Researcher: The target is an anti-sigma factor antagonist from Chlorobiaceae.

Target sequence: MIISENTFNNITVIALQGTLDARNAPQLKQFNSAGAAANSIVINLSEVDFLDSSGLGAIVSITRLKRSQGGDVILACMNDKVRNVFEITHVYKLFDIYDDVEAATLNAEKKQTSL

Starting nanobody, numbered sequentially along the chain: QVQLVESGGSLVQPGGSLRLSCAASGRTSDIKSMGWFRQAPGKEREFVAAIQLYNDRTNYADSAKGRFTLSRDNTKNTVYLQMNSLKPDDTAVYYCAAAERFYRFTSAEDYDYWGQGTQVTVSS

A model of the two together, with the target as the first chain:
């Protein structure tokens, strides 16, 4: 799995590419733990080819950690495969989800704790 | 499969308030979000506000922020748009829309069901 990071509207946007499963879940968790505790982030899911229960658990886990620290994780640009996993598991209920990165970053900006 | 019925459109003076209602009926268990769009004469339909039914989170167009409040009644399949500080530019047909997908859509093309519309007119 490839993880890339950029900034859009002063919000960290993490793009995931490839497979998110039990093998790759630790890579995502370690990447996110280095960020500022109160910052909200966007995860762009458009290039995720495969997502299983372990990968889904990783997204939920980092989101719960971010929320406990005053931030949030907003999801963007699910493809059909990812959407189906979130729908079948009902995990979509836990998140703000956008079909567009710009809209997601505007939502994340509102949730970001001011310094 | 889903029918949406708007009500509450009226003629009001600038600075006035209105409350629009949208009642959903039929196969409503799969509806994930409901929202409001509006269309003024000679203009394209534009997003006003939407609510995610599963977590009650809302989003608003910039033109609506601070003046309009979207809410729903948990005991009914009904959403409300409270419109305050109305301006002549708010004059439009207001449409209720519903989507079966959990995304927070702002494009009309992404909504699956539409009401017939209710006319809001703001004039002195």
């Amino acid at each position: 799995m490839i993880i890339s990071e950029n900034t859009f509207n002063n919000i960290t946007v993490i793009a995931l590419q490839g497979t998110l499963d039990a093998r790759n879940a630790p890579q995502l968790k370690q990447f996110n733990s280095a960020g500022a505790a109160a910052n909200s982030i966007v995860i762009n899911l458009s290039e995720v080819d495969f997502l299983d229960s372990s990968g889904l658990g990783a997204i939920v886990s980092i989101t719960r950690l971010k929320r406990s620290q005053g931030g949030d994780v907003i999801l963007a640009c699910m493809n059909d495969k990812v959407r189906n996993v979130f729908e079948i598991t009902h995990v979509y209920k836990l998140f703000d989800i956008y079909d567009d990165v710009e809209a997601a970053t505007l939502n994340a900006e509102k949730k970001q704790t001011s310094l | 499969q889903v029918q949406l019925v708007e009500s509450g459109g009226s003629l009001v003076q600038p600075g006035g308030s209105l409350r629009l209602s949208c009642a959903a009926s039929g196969r409503t268990s799969d509806i994930k979000s409901m929202g409001w769009f509006r269309q003024a004469p000679g203009k394209e339909r534009e997003f006003v506000a939407a609510i995610q039914l599963y977590n009650d989170r809302t989003n608003y167009a910039d033109s609506a922020k601070g003046r309009f409040t979207l809410s729903r009644d948990n005991t009914k399949n009904t959403v409300y748009l409270q419109m305050n500080s109305l301006k002549p530019d708010d004059t439009a047909v207001y449409y209720c829309a519903a989507a079966e997908r959990f995304y927070r859509f702002t494009s009309a093309e992404d909504y699956d069901y539409w009401g017939q519309g209710t006319q809001v007119t703001v004039s002195s």

All structures and binding outcomes here are computed rather than measured.

How do the binder's CDR3 mutations F102L and Y103T affect recognition of the target?

Modeller: The starting design has no reliable placement on the target, so its contacts are unknown. Predicted recognition suffers. With both aromatic rings replaced by smaller side chains, the placement is still uncertain, and the start remains the baseline.

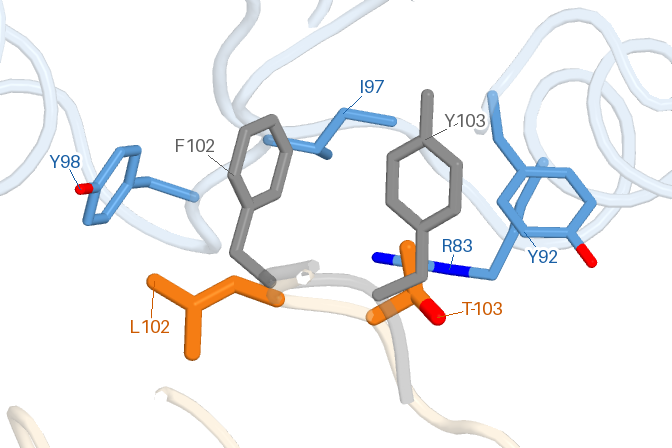
F102L and Y103T near target R83, Y92, I97 and Y98, with the old binder overlaid on the new pose (old side chains gray, new orange, target blue). Dashes in these pictures mark polar contacts in a single prediction; a bond that most other predictions lack is treated as absent in the text.

Researcher: Good or bad for binding: A99I and R104P, also in CDR3?

Modeller: Bad, by prediction. Branched isoleucine and rigid proline could constrain the loop, but there are no dependable contacts to explain the result.

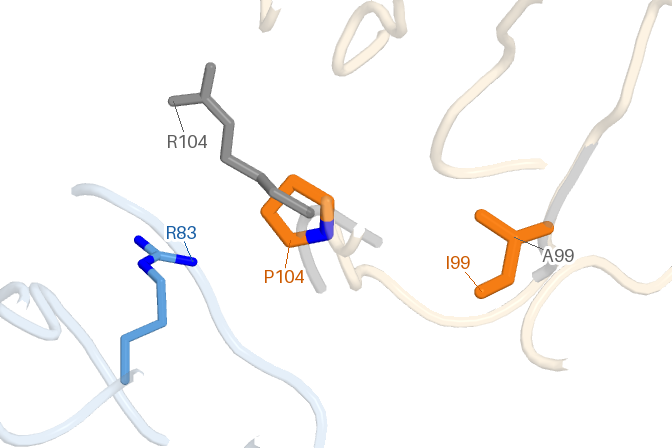
A99I and R104P near target R83, with the old binder overlaid on the new pose.

Researcher: With Y54R in CDR2 and R101Q in CDR3, is the binder stronger or weaker?

Modeller: Weaker, as modelled. This effectively moves a positive charge between loops and removes a ring, and no clear binding mode emerges.

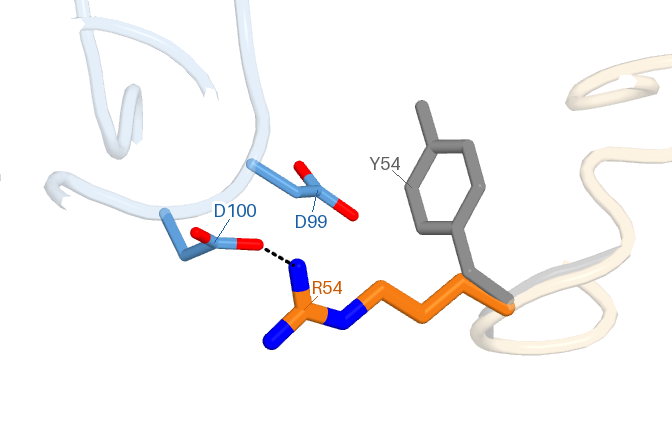
Y54R near target D99 and D100, with the old binder overlaid on the new pose.

Researcher: What would you expect from K32Y in CDR1 together with F102W?

Modeller: Expect weaker binding, likely. The variant gains aromatic bulk and loses a charge without settling on a site.

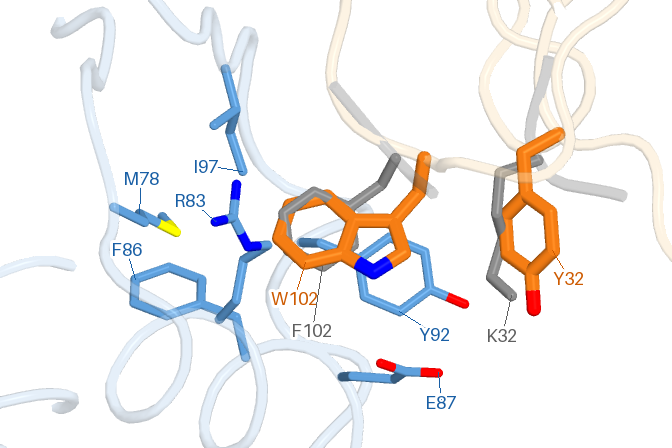
K32Y and F102W with target R83, F86, E87 and Y92.

Researcher: Could you help me understand what Y54F and Y103L do to recognition?

Modeller: Recognition is predicted to suffer. Both positions lose a hydroxyl and become more hydrophobic, but where they sit on the target stays unresolved.

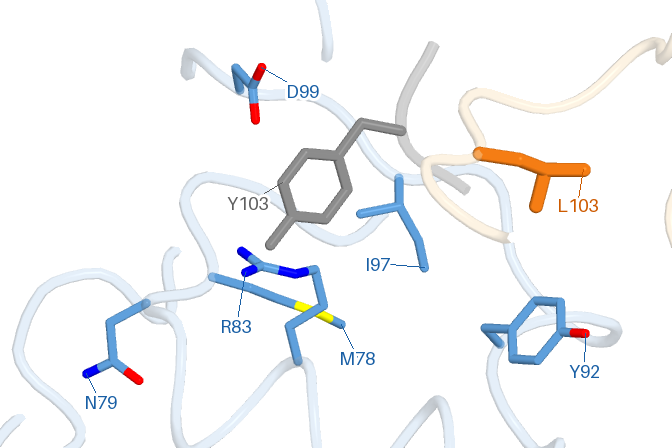
Y103L with target M78, R83, Y92 and I97.

Researcher: Is F102Y paired with Y103L good or bad for binding?

Modeller: Bad, in the predictions. The tyrosine effectively shifts one place along CDR3, and the complex is too uncertain to supply a reason.

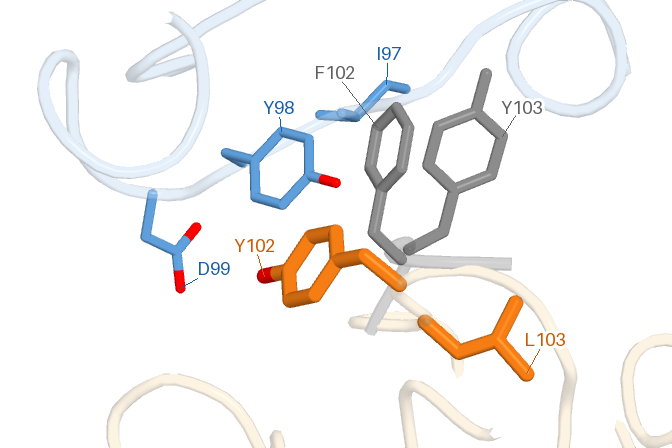
F102Y and Y103L near target I97, Y98 and D99, with the old binder overlaid on the new pose.

Researcher: Would N55Y in CDR2, with Y103F, make a stronger or weaker binder?

Modeller: Weaker, as computed. This variant keeps a ring at 103 and adds one at 55, yet also lacks a convincing placement. The baseline is still the starting design.

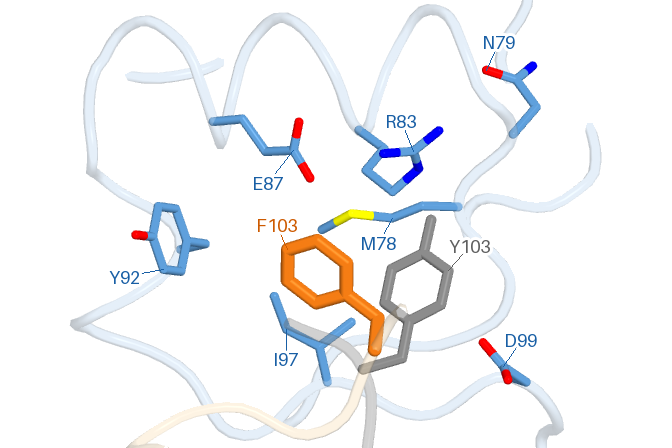
Y103F with target M78, R83, E87 and Y92.

Researcher: What should I expect from N55R and R57N, both in CDR2?

Modeller: Expect much stronger binding, now with a well-defined pose. Binder R55 forms a salt bridge with target D96 and lies against L94 and F95, despite the target's positive R67 and K111 nearby. Binder N57 rests on target D96 and Y98. Moving the arginine plausibly puts its charge where the aspartate can use it, though neither mutation is tested alone. This becomes the baseline.

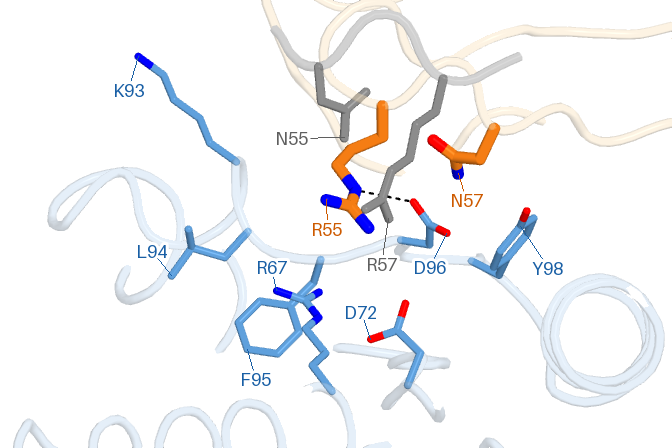
N55R and R57N with target R67, L94, F95, D96 and Y98.

Researcher: Binder Q52 in CDR2 only grazes target F95, D96 and I97, while N57 sits on D96 and Y98. How do Q52M and N57D affect recognition?

Modeller: Predicted recognition suffers greatly, and the defined pose is lost. An aspartate at 57 may be repelled by target D96, although the methionine could contribute too.

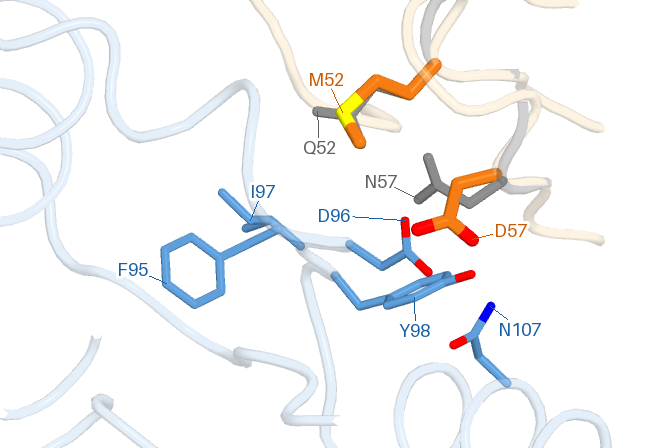
Q52M and N57D overlaid on the earlier pose, with target F95, D96, I97 and Y98.

Researcher: Good or bad: I31T, R104G and F105N? Binder I31, in CDR1, has no lasting contact. R104 pairs with target D80 and touches D99, but lies near the like-charged R83. Binder F105 leans on target Y98 and makes a backbone hydrogen bond to D99.

Modeller: Neither good nor bad by prediction, so the baseline stays. T31 and G104 make no stable contact, N105 meets target D99, and binder F102 gains target F86. Gains and losses may cancel.

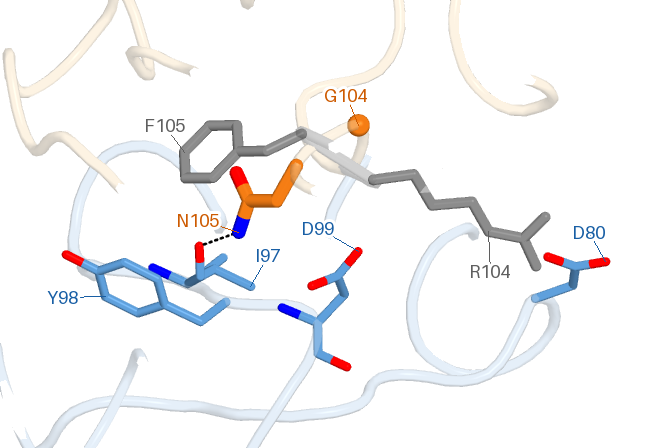
R104G and F105N with target D80, I97, Y98 and D99.

Researcher: Binder F102 nestles among target M78, R83, E87, Y92 and I97, while Y103 brushes R83 and D99. Stronger or weaker with F102K and Y103K?

Modeller: Far weaker, as modelled, with no reliable placement. Although target acids are nearby, lysine probably cannot replace a ring packed against methionine, tyrosine and isoleucine. Target R83 may also repel the new charges.

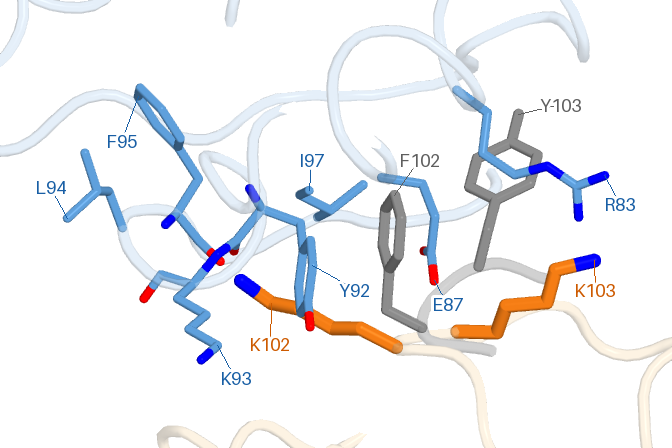
F102K and Y103K overlaid on the earlier pose, with target R83, E87, Y92 and I97.

Researcher: What would you expect from N57Y and F102V, given that N57 touches target D96 and Y98 and F102 occupies that same patch?

Modeller: Expect much weaker binding, and again an uncertain pose. Valine may be too short to fill the patch, or tyrosine too bulky at 57; this variant cannot separate the two.

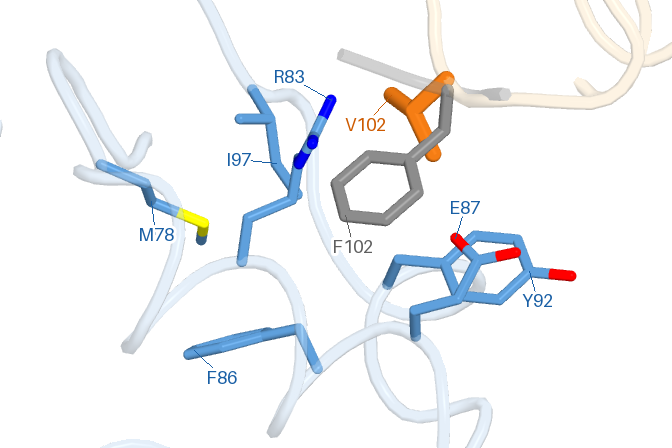
F102V overlaid on the earlier pose, with target M78, F86, Y92 and I97.

Researcher: How does recognition respond to Q52N and R104G? Binder Q52 skims target F95 to I97, and R104 sits by target D80, R83 and D99.

Modeller: Predicted recognition improves, making this the baseline. N52 has no persistent contact, G104 just reaches target D99, and binder F102 again gains target F86. Both variants with R104G show that gain, so glycine may let the loop settle differently. Relief from target R83's charge could also offset the lost salt bridge. Still, the earlier R104G variant comes out level, so the accompanying mutations matter.

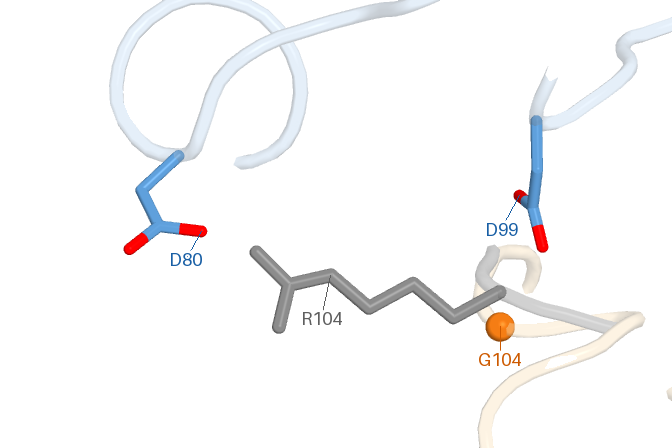
R104G with target D80 and D99.

Researcher: Binder Y103 now rests on target R83, and F105 keeps its contacts with target Y98 and D99. Good or bad: Y103W and F105N?

Modeller: Very bad, by prediction. W103 spreads over target M78, R83, I97 and D99, but N105 hardly reaches D99, and binder T106 loses its hydrogen bond there. A looser hold on target Y98 and D99 may outweigh the tryptophan's wider contact.

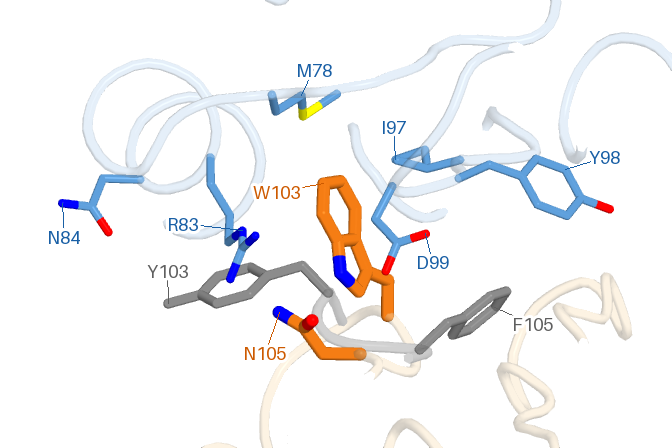
Y103W and F105N with target M78, R83, I97, Y98 and D99.

Researcher: Binder R55 pairs with target D96, and N57 now hydrogen-bonds to target Y98. Would reverting them, with R55N and N57R, give a stronger or weaker binder?

Modeller: Far weaker, as computed, and the placement becomes unreliable. This supports the idea that the CDR2 pair anchors the interface, even with N52 and G104 present.

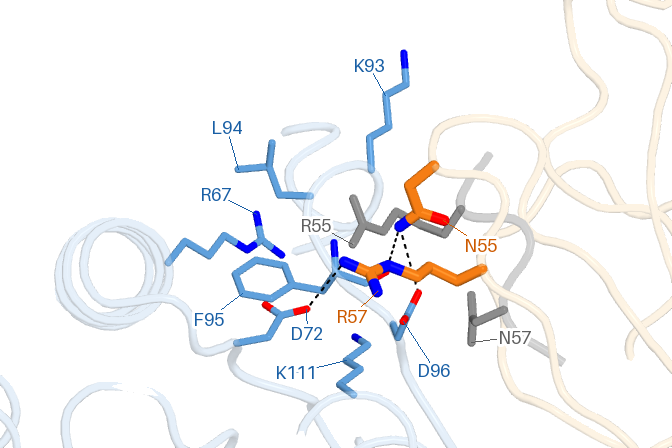
R55N and N57R with target R67, D72, L94, F95 and D96.

Researcher: What would you expect from R55N and N57R plus F102W? Alongside those CDR2 contacts, the baseline has F102 against target M78, R83, F86, E87, Y92 and I97.

Modeller: Expect much weaker binding, with no settled pose. The larger ring does not rescue the reversion, but since the reversion alone is so damaging, this says little about tryptophan itself.

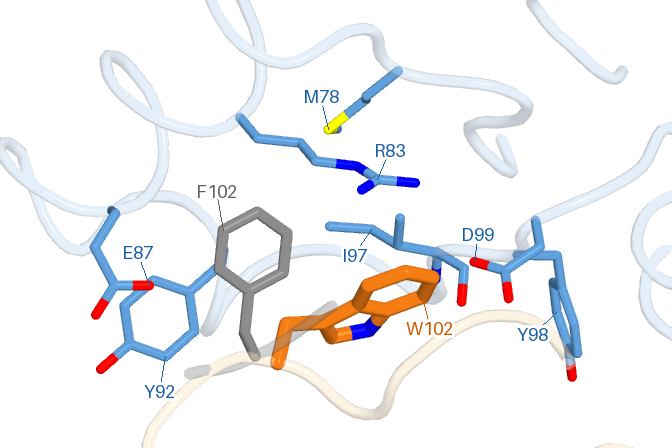
F102W overlaid on the earlier pose, with target M78, R83, E87, Y92 and I97.

Researcher: What do I31T, Y103W and the CDR3 mutation D110N do to recognition? Of the old residues, only Y103 has a steady contact, with target R83.

Modeller: Recognition is predicted to improve, and this becomes the baseline. W103 stays on target R83, while T31 and N110 make no regular contact. Binder R55 gains a salt bridge to target D72, and G104 a backbone hydrogen bond to target D99. In exchange, binder F102 loses target M78, F105 loses target Y98, and T106 loses its backbone bond to target D99.

A broad indole ring may suit the arginine, but Y103W also appears in a much poorer variant with F105N. Indirect effects of the other mutations are possible too.

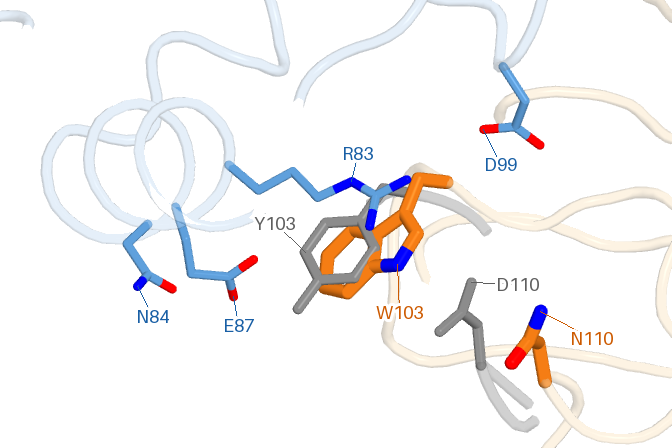
Y103W and D110N with target R83, N84, E87 and D99.

Researcher: Good or bad: E100G and F105N in CDR3? Binder E100 has no consistent contact, and F105 has its backbone bond to target D99.

Modeller: Bad, as modelled, so the baseline holds. G100 lightly touches target E87, N105 lies against target D99, and binder T106 regains its backbone bond there. However, the salt bridges from binder K32 to target E87 and binder R55 to target D72 disappear, as does G104's bond to target D99. Such scattered losses suggest that the loops shift.

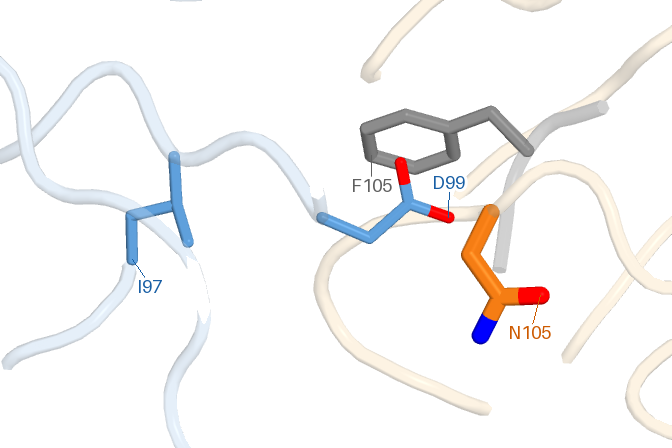
F105N with target I97 and D99.

Researcher: Which design is best overall?

Modeller: The one carrying I31T, Q52N, N55R, R57N, Y103W, R104G and D110N. It is predicted to bind far better than the start, with a confidently modelled interface.

Final sequence: QVQLVESGGSLVQPGGSLRLSCAASGRTSDTKSMGWFRQAPGKEREFVAAINLYRDNTNYADSAKGRFTLSRDNTKNTVYLQMNSLKPDDTAVYYCAAAERFWGFTSAENYDYWGQGTQVTVSS

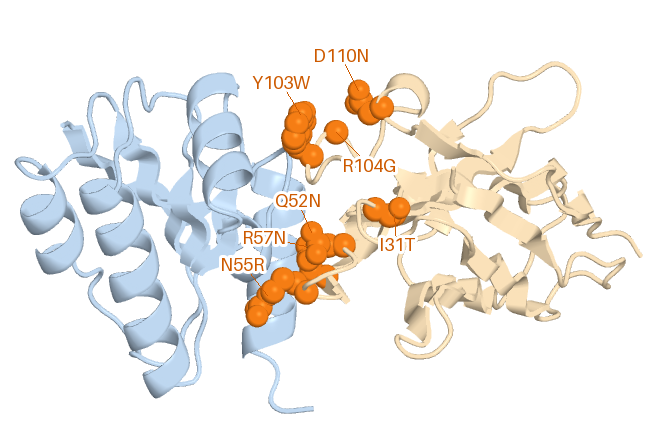
The final complex, with the target pale blue, the binder pale orange and side chains that differ from the start as orange spheres.

Researcher: What does this target want from a binder?

Modeller: The predictions favor a CDR2 that grips the target's loop from F95 to D99. That means a long, positive arginine at 55, reaching target D96 and also D72, and a small, neutral asparagine at 57, hydrogen-bonding to target Y98. Binder T58 and N59 also meet Y98.

On the target's helical surface, they favor phenylalanine at 102, against R83, F86, E87 and Y92 and the loop's I97, plus an aromatic at 103 on R83. Binder K32 pairs with target E87, and Y54 lies on target Y92 and K93. Glycine at 104 and phenylalanine at 105 provide backbone hydrogen bonds to target D99.

They disfavor reverting 55 and 57 together. Variants with aspartate or tyrosine at 57, or lysine or valine at 102, also fare much worse, and none with F105N improves. Because these mutations all come in combinations, the warnings about single positions remain inferences.